Design review: a minibinder for a lytic polysaccharide monooxygenase

The target is a lytic polysaccharide monooxygenase from an unclassified Symbiopectobacterium, possibly just one domain of the protein.

Target sequence: MKHIVLLLLTLFTSSYGVAEELALDSQPVLPESPYSGYISSPPSRVVLCTGDLGGINNANCGPAKFQSQYIEGPRGFPTEGPPDGKIASAGNPVFSQLDAQSANRWYKSPMTAGYNTFTWTLKAPYNTYSWQFFITKQNWNPNAPLTRASFELEPFCINYVPVDSTPLENMSTDCVVPQRTGYQVILGVWTVSDKADAFYQVLDVNFGSYAMWP

The starting binder has 65 residues in three helices: MKTLFEQIADMVELMIIPVKKGILTAEESQKFFEKLEKAYDENDSDKLDEVIKEMYELVKKREKQ

Predicted structure:
Amino acid sequence: MKHIVLLLLTLFTSSYGVAEELALDSQPVLPESPYSGYISSPPSRVVLCTGDLGGINNANCGPAKFQSQYIEGPRGFPTEGPPDGKIASAGNPVFSQLDAQSANRWYKSPMTAGYNTFTWTLKAPYNTYSWQFFITKQNWNPNAPLTRASFELEPFCINYVPVDSTPLENMSTDCVVPQRTGYQVILGVWTVSDKADAFYQVLDVNFGSYAMWP
Amino acid sequence: MKTLFEQIADMVELMIIPVKKGILTAEESQKFFEKLEKAYDENDSDKLDEVIKEMYELVKKREKQ
């Protein structure tokens, strides 16, 4: 935006070359964000919006379909962070379609409790404070908005990053996922160390019906 | 050369700050996106360019106010 504003001030001066002025006005200055990422494995709700993953897609995702790596909002979940009902969008109204919540709205990736690896795909090495993972309560209501009451507020998995480490393009965290049955939501939270913001990714997962057997 | 997907991705990213600052309402951003998505689904690059210009000019006008 700053470059566009500066160029527009220089272009005001005369009725010369319309193409020159139109070219500058028609070519927006695109912001570059050094911080962005999404959970690529298991694929997150928003990642499943972005393309054909072997015929497994989420539909009607709105603008988030085009910016799956940019679901950024206030840090500090659960004490702070996105408001209830807007957790999946990180409180960003541009991404509000992600907040739709019912038992049948989203594709659910199969998951088995116990050892699982969660992978964030990053655009570039970042100063990271932590990677946290939260899971819904067994008996959460899948047909109401996601709220703090939906989740176990103690994360089941935390990876604090040492101050001298450099994250790679893919950052994997090995976690022990709690026993669950049926449809659950996992919330991944990537907290960067030099911003007041964090990146949010919800995962829709299905544990199946028979956890009663272990 | 940017694909239509990449052009829309850039425009969605550019919506974030104006919406956060109240230069665009959430409703306005969704209406611009609906137009962008329709142009994408129809593979209509001329229509996409029209929507991009409309959004850019509206944001520019309101930033002056």
């Amino acid at each position: 935006m700053k470059h566009i504003v500066l160029l527009l001030l220089t272009l005001f001066t005369s009725s010369y070359g319309v193409a020159e002025e139109l070219a500058l006005d028609s070519q927006p200055v695109l912001p570059e964000s050094p911080y962005s990422g999404y959970i690529s494995s298991p694929p997150s709700r928003v990642v499943l919006c972005t393309g054909d993953l072997g015929g497994i897609n989420n539909a009607n995702c709105g603008p988030a379909k085009f910016q799956s790596q940019y679901i950024e909002g206030p840090r500090g979940f659960p004490t702070e962070g996105p408001p209830d009902g807007k957790i999946a969008s990180a409180g960003n109204p541009v991404f509000s379609q992600l907040d739709a919540q019912s038992a049948n709205r989203w594709y659910k990736s199969p998951m088995t409790a116990g050892y699982n690896t969660f992978t964030w795909t990053l655009k570039a090495p970042y100063n990271t404070y932590s990677w946290q993972f939260f899971i819904t309560k067994q008996n959460w209501n899948p047909n109401a908005p996601l709220t703090r009451a939906s989740f176990e507020l103690e994360p089941f998995c935390i990876n604090y990053v040492p101050v001298d480490s450099t994250p790679l393009e893919n950052m994997s965290t090995d976690c022990v996922v709690p026993q669950r049955t049926g449809y659950q939501v996992i919330l991944g939270v990537w907290t960067v160390s030099d911003k007041a913001d964090a990146f949010y990714q919800v995962l829709d997962v299905n544990f199946g019906s028979y956890a009663m057997w272990p | 050369m940017k694909t239509l997907f990449e052009q829309i991705a850039d425009m969605v990213e550019l919506m974030i700050i104006p919406v956060k600052k109240g230069i665009l309402t959430a409703e306005e951003s969704q209406k611009f996106f609906e137009k962008l998505e329709k142009a994408y689904d129809e593979n209509d690059s001329d229509k996409l360019d029209e929507v991009i210009k409309e959004m850019y000019e509206l944001v520019k006008k309101r930033e002056k106010q």

The site includes target Pro63, Phe66 and Gln97 in helices, with Leu30, Gln67, Tyr70 and Pro93 to Phe95 in loops. The binder meets it mainly through helices 1 and 2. All binding verdicts here come from predicted structures, so structures and outcomes alike are computed, not measured. Each round makes substitutions in the working design, the best binder so far.

Round 1. With phenylalanine in place of Asp10 and isoleucine in place of Glu13, predicted affinity stays about the same. In helix 1, position 10 leaves target Leu30 for Val5 and Leu9, while position 13 keeps target Tyr70 and trades Pro31 for Gln67. The pose shifts and adds contacts elsewhere, but the extra nonpolar packing brings no clear benefit. The starting binder remains the working design.

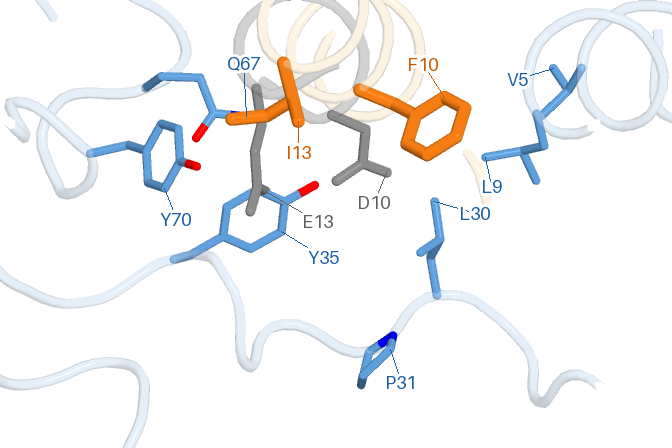
Ile13 and Phe10 with target Val5, Leu9, Leu30, Pro31, Gln67 and Tyr70; in the close-ups, old side chains are gray, new ones orange and target residues blue. Dashes in these pictures mark polar contacts in a single prediction; some don't hold up in repeat predictions, and the text doesn't count them.

Round 2. If arginine goes in place of Lys2 and valine in place of Ala9, the binder is predicted to bind worse. Position 2 loses a marginal contact with target Leu30. Val9 keeps alanine's packing on target Phe66 and backbone hydrogen bond to Gln67, but the pose shifts and binder Gln30 loses its bond to the target Pro93 backbone. Branched valine may fit awkwardly here, though its effect is not isolated. Neither is kept.

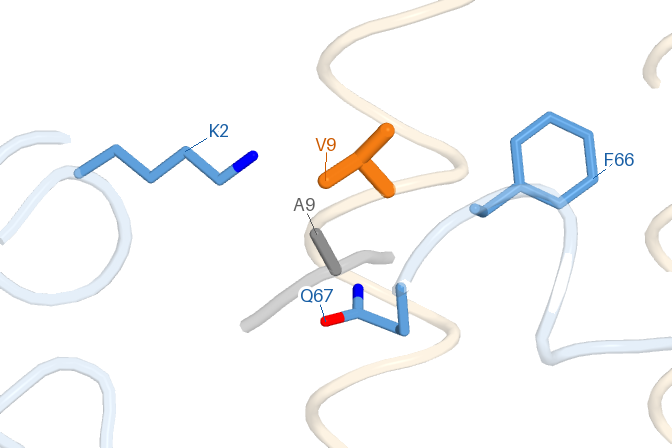
Valine in place of Ala9, with target Lys2, Phe66 and Gln67.

Round 3. Consider serine in place of Ala9 and aspartate in place of Lys60, which leave predicted binding much as it is. Ser9 preserves alanine's contacts and adds hydrogen bonds to target Gln67 and the Phe66 backbone. Position 60, in helix 3, stays clear of the target. The new bonds may only repay the cost of taking a hydroxyl out of water. The working design stands.

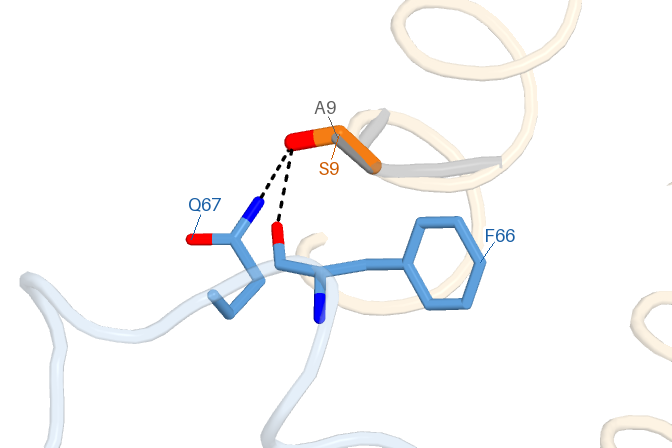
Serine in place of Ala9, with target Phe66 and Gln67 and the old binder overlaid on the new pose.

Round 4. Carrying tyrosine in place of Ala9 and lysine in place of Gln30, the binder is expected to attach far less firmly. No reliable pose emerges. Tyrosine may be too large for alanine's spot against target Phe66. In helix 2, lysine cannot reproduce the amide of Gln30, which bonds to target Gln97 and the backbone of Pro93 and Val94. Either could be responsible, and both are dropped.

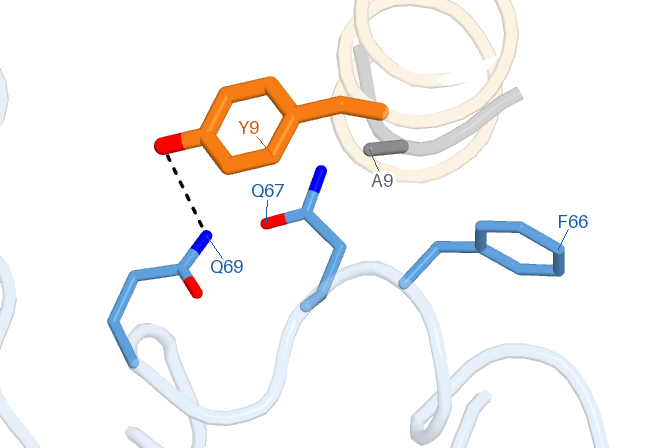
Tyrosine in place of Ala9, with target Phe66, Gln67 and Gln69.

Round 5. Relative to the working design, serine in place of Ala9 with histidine in place of Phe33 makes the predicted interaction far weaker. Ser9 repeats its earlier bonds, and His33, in helix 2, still lies against target Gly62, Pro63 and Phe66. Since serine is tolerated in round 3, suspicion falls on histidine, whose polar ring probably suits this nonpolar patch poorly. A new salt bridge from binder Glu37 to target Lys65 does not compensate, and the pair is set aside.

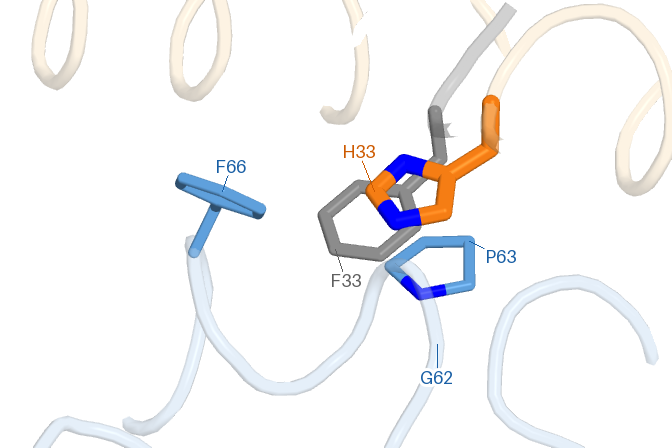
Histidine in place of Phe33, with target Gly62, Pro63 and Phe66.

Round 6. With methionine in place of Leu14 and leucine in place of Ser29, affinity will probably decrease. Met14 only grazes target Leu30, where leucine packs, while Leu29 turns a faint contact with target Val94 into packing. The shifted pose gains some contacts but separates binder Ile16 from target Phe95, and binder Phe33 from target Gly62. Those losses may outweigh the gains. Neither substitution stays.

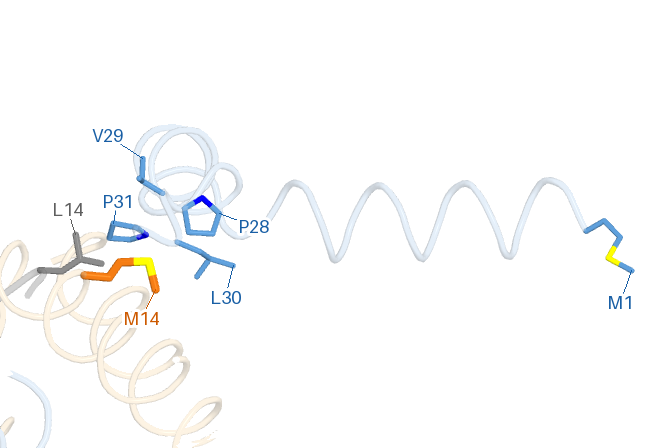
Methionine in place of Leu14, with target Met1, Pro28, Val29, Leu30 and Pro31.

Round 7. If tryptophan goes in place of Asp10 and lysine in place of Val19, predicted binding is far worse. The binder cannot be placed with confidence. The original helix 1 residues rest on target Leu30 and Val94, respectively. Position 10 accepts a ring in round 1, so a charge beside nonpolar Val94 is a plausible cause, although tryptophan's greater bulk may matter too. Both are discarded.

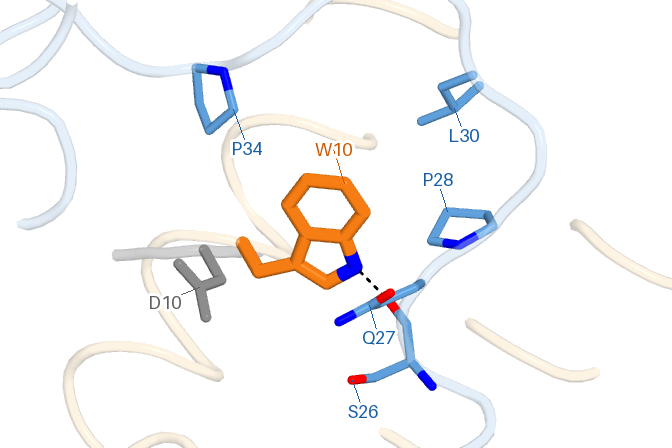
Tryptophan in place of Asp10, with target Ser26, Gln27, Pro28, Leu30 and Pro34.

Round 8. Consider proline in place of Leu14 and glycine in place of Val19, which greatly worsen predicted binding. Their contacts with target Leu30 and Val94 disappear, and the binder adopts a different pose. Proline cannot donate a backbone hydrogen bond and glycine adds flexibility, so helix 1 may suffer along with the packing. The working design is unchanged.

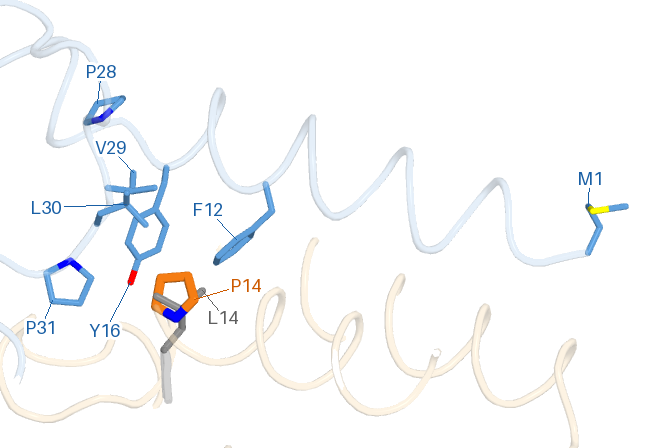
Proline in place of Leu14, with target residues including Pro28, Val29, Leu30 and Pro31.

Round 9. Carrying tryptophan in place of Tyr56 and arginine in place of Lys60, the binder is expected to attach about as firmly. Tyr56 only brushes target Leu24 and Pro28, whereas Trp56 packs on Gln27 and Pro28 and hydrogen-bonds to Gln27. Arg60 just reaches target Ser26 and Gln27. These helix 3 contacts appear to add little, and the pair is not adopted.

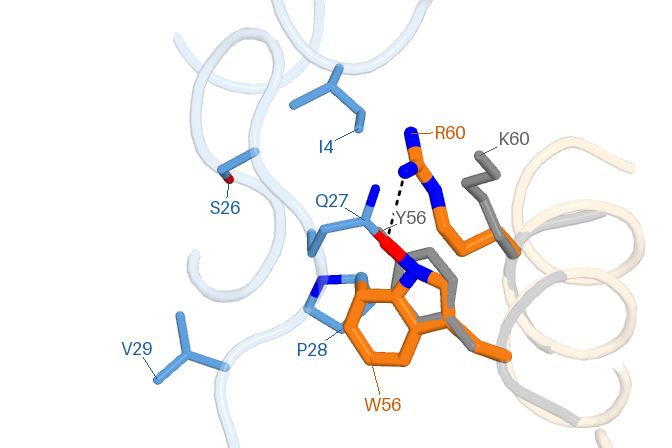
Trp56 and Arg60 with target Ile4 and Ser26 to Val29, the old binder overlaid on the new pose.

Round 10. Relative to the working design, proline in place of Ala26 with arginine in place of Tyr56 makes the predicted interaction stronger. Pro26 packs on target Pro93 as alanine does, and Arg56 has no lasting contact in the shifted pose, so the contacts do not explain the gain. Proline often suits the start of a helix and may steady helix 2, but neither substitution is tested alone. Both enter the working design.

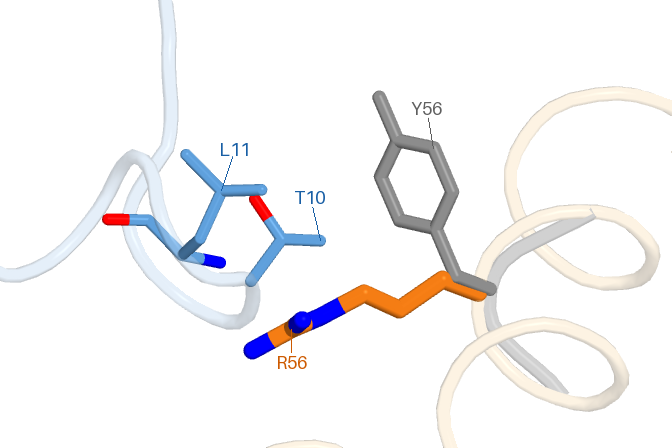
Arginine in place of Tyr56, with target Thr10 and Leu11 and the old binder overlaid on the new pose.

Round 11. With glutamate in place of Lys21 and leucine in place of Glu63, affinity will probably stay put. Position 21, in helix 1, remains off the target, and Leu63, in helix 3, makes only a glancing contact with target Leu24. Both seem too peripheral for their charges to matter much. Neither is carried forward.

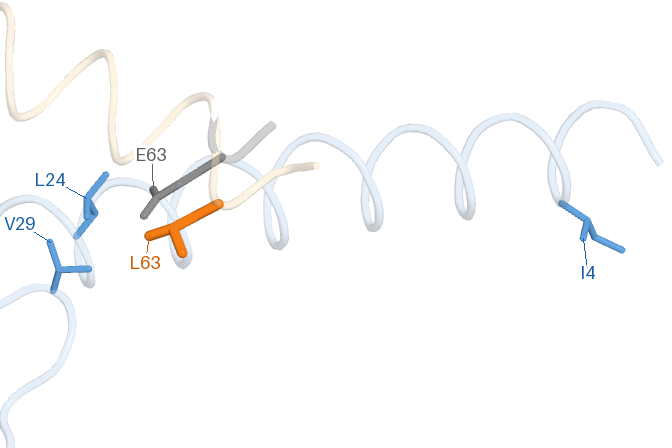
Leucine in place of Glu63, with target Ile4, Leu24 and Val29.

Round 12. If methionine goes in place of Lys21 and leucine in place of Phe33, the binder is predicted to bind far worse. No dependable pose is found. Lys21 sits off the interface and tolerates change in round 11, which points toward position 33. Leucine is nonpolar but probably cannot cover target Gly62, Pro63 and Phe66 as a flat ring does. Both are dropped.

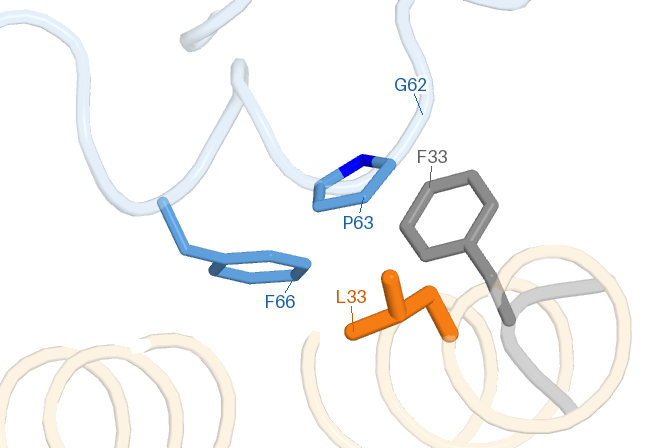
Leucine in place of Phe33, with target Gly62, Pro63 and Phe66.

Round 13. Consider aspartate in place of Pro26 and serine in place of Phe33, which sharply worsen predicted binding. The pose is again uncertain. Aspartate puts a charge where proline meets target Pro93, and small, polar serine would leave the patch around target Phe66 uncovered. The result fits the other replacements of Phe33, though aspartate may share the blame. The working design stands.

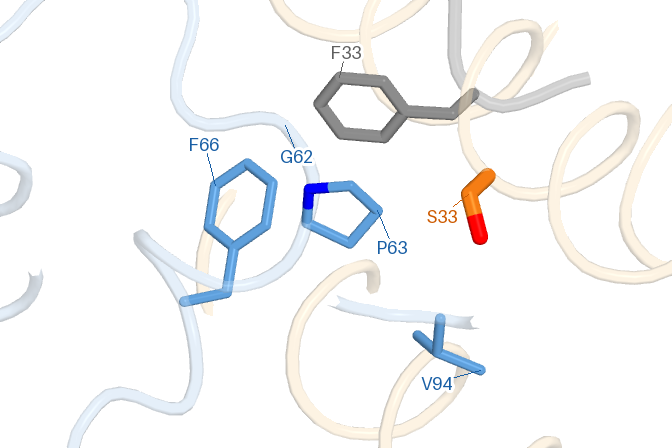
Serine in place of Phe33, with target Gly62, Pro63, Phe66 and Val94.

Round 14. Carrying lysine in place of Gln7 and valine in place of Ile8, the binder is expected to attach more firmly. In helix 1, position 7 stays off the target, and Val8 packs on target Phe66 as isoleucine does. The shorter side chain might let the helix settle better, but the contacts show no clear cause and credit cannot be divided. Both join the working design.

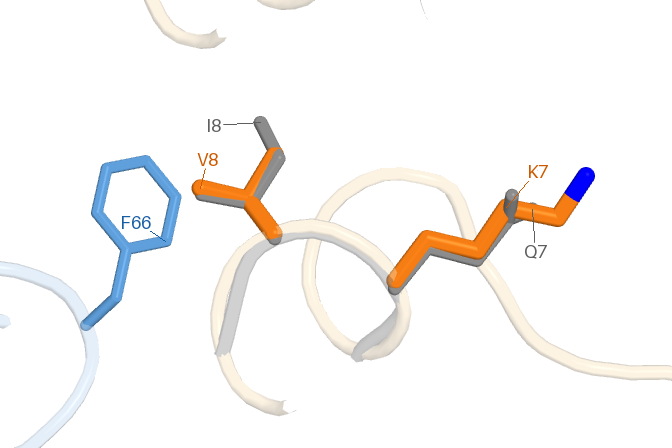
Val8 and Lys7 in place of Ile8 and Gln7, with target Phe66 and the old binder overlaid on the new pose.

Round 15. Relative to the working design, glycine in place of Ala9 with arginine in place of Lys20 makes the predicted interaction neither clearly stronger nor weaker. Gly9 keeps the backbone bond to target Gln67 but loses the packing on Phe66. Arg20, unlike the lysine in helix 1, reaches the target, forming a salt bridge with Asp197. Gain and loss may cancel, and the pair is not kept.

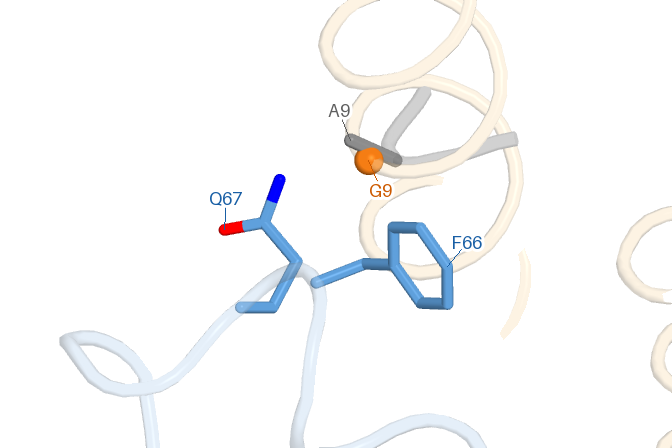
Glycine in place of Ala9, with target Phe66 and Gln67.

The best design overall comes from round 14. It carries Lys7, Val8, Pro26 and Arg56, and is predicted to bind better than the start. In its confidently modelled interface, Arg56 does rest on target Pro28.

Final sequence: MKTLFEKVADMVELMIIPVKKGILTPEESQKFFEKLEKAYDENDSDKLDEVIKEMRELVKKREKQ

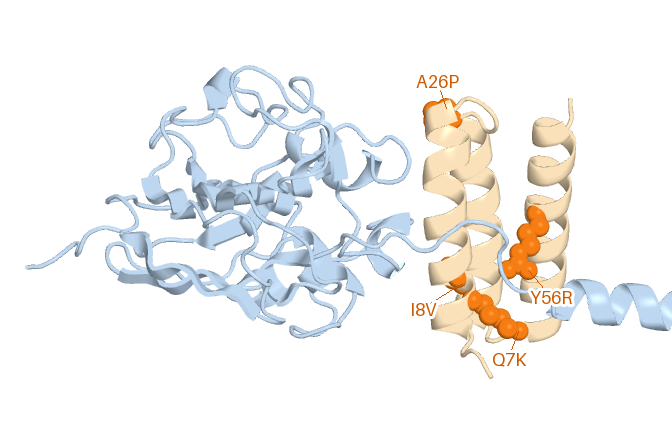
The whole final complex, with the target pale blue, the binder pale orange and side chains that differ from the start as orange spheres.

The predictions favor a largely nonpolar face around target Phe66, supplied by binder Phe5, Val8, Ala9, Phe33 and Tyr40. Phenylalanine at 33 has the strongest support, since every pair replacing it fares far worse. Position 9 appears to need a small residue, with its backbone bonded to target Gln67: serine and glycine are tolerated, while pairs containing valine or tyrosine lose ground.

Around that center, the predictions favor keeping binder Val12 and Ile16 on target Phe95, Val19 on target Val94, Leu14 on target Leu30 and Pro26 on target Pro93, with the binder's Gln30 amide bonded to target Gln97. This evidence all comes from paired substitutions. It argues against charges at binder positions 19, 26 and 30, and against helix-breaking residues at 14 and 19. Extra contacts from helix 3 or to the target's N-terminal stretch bring no clear predicted gain.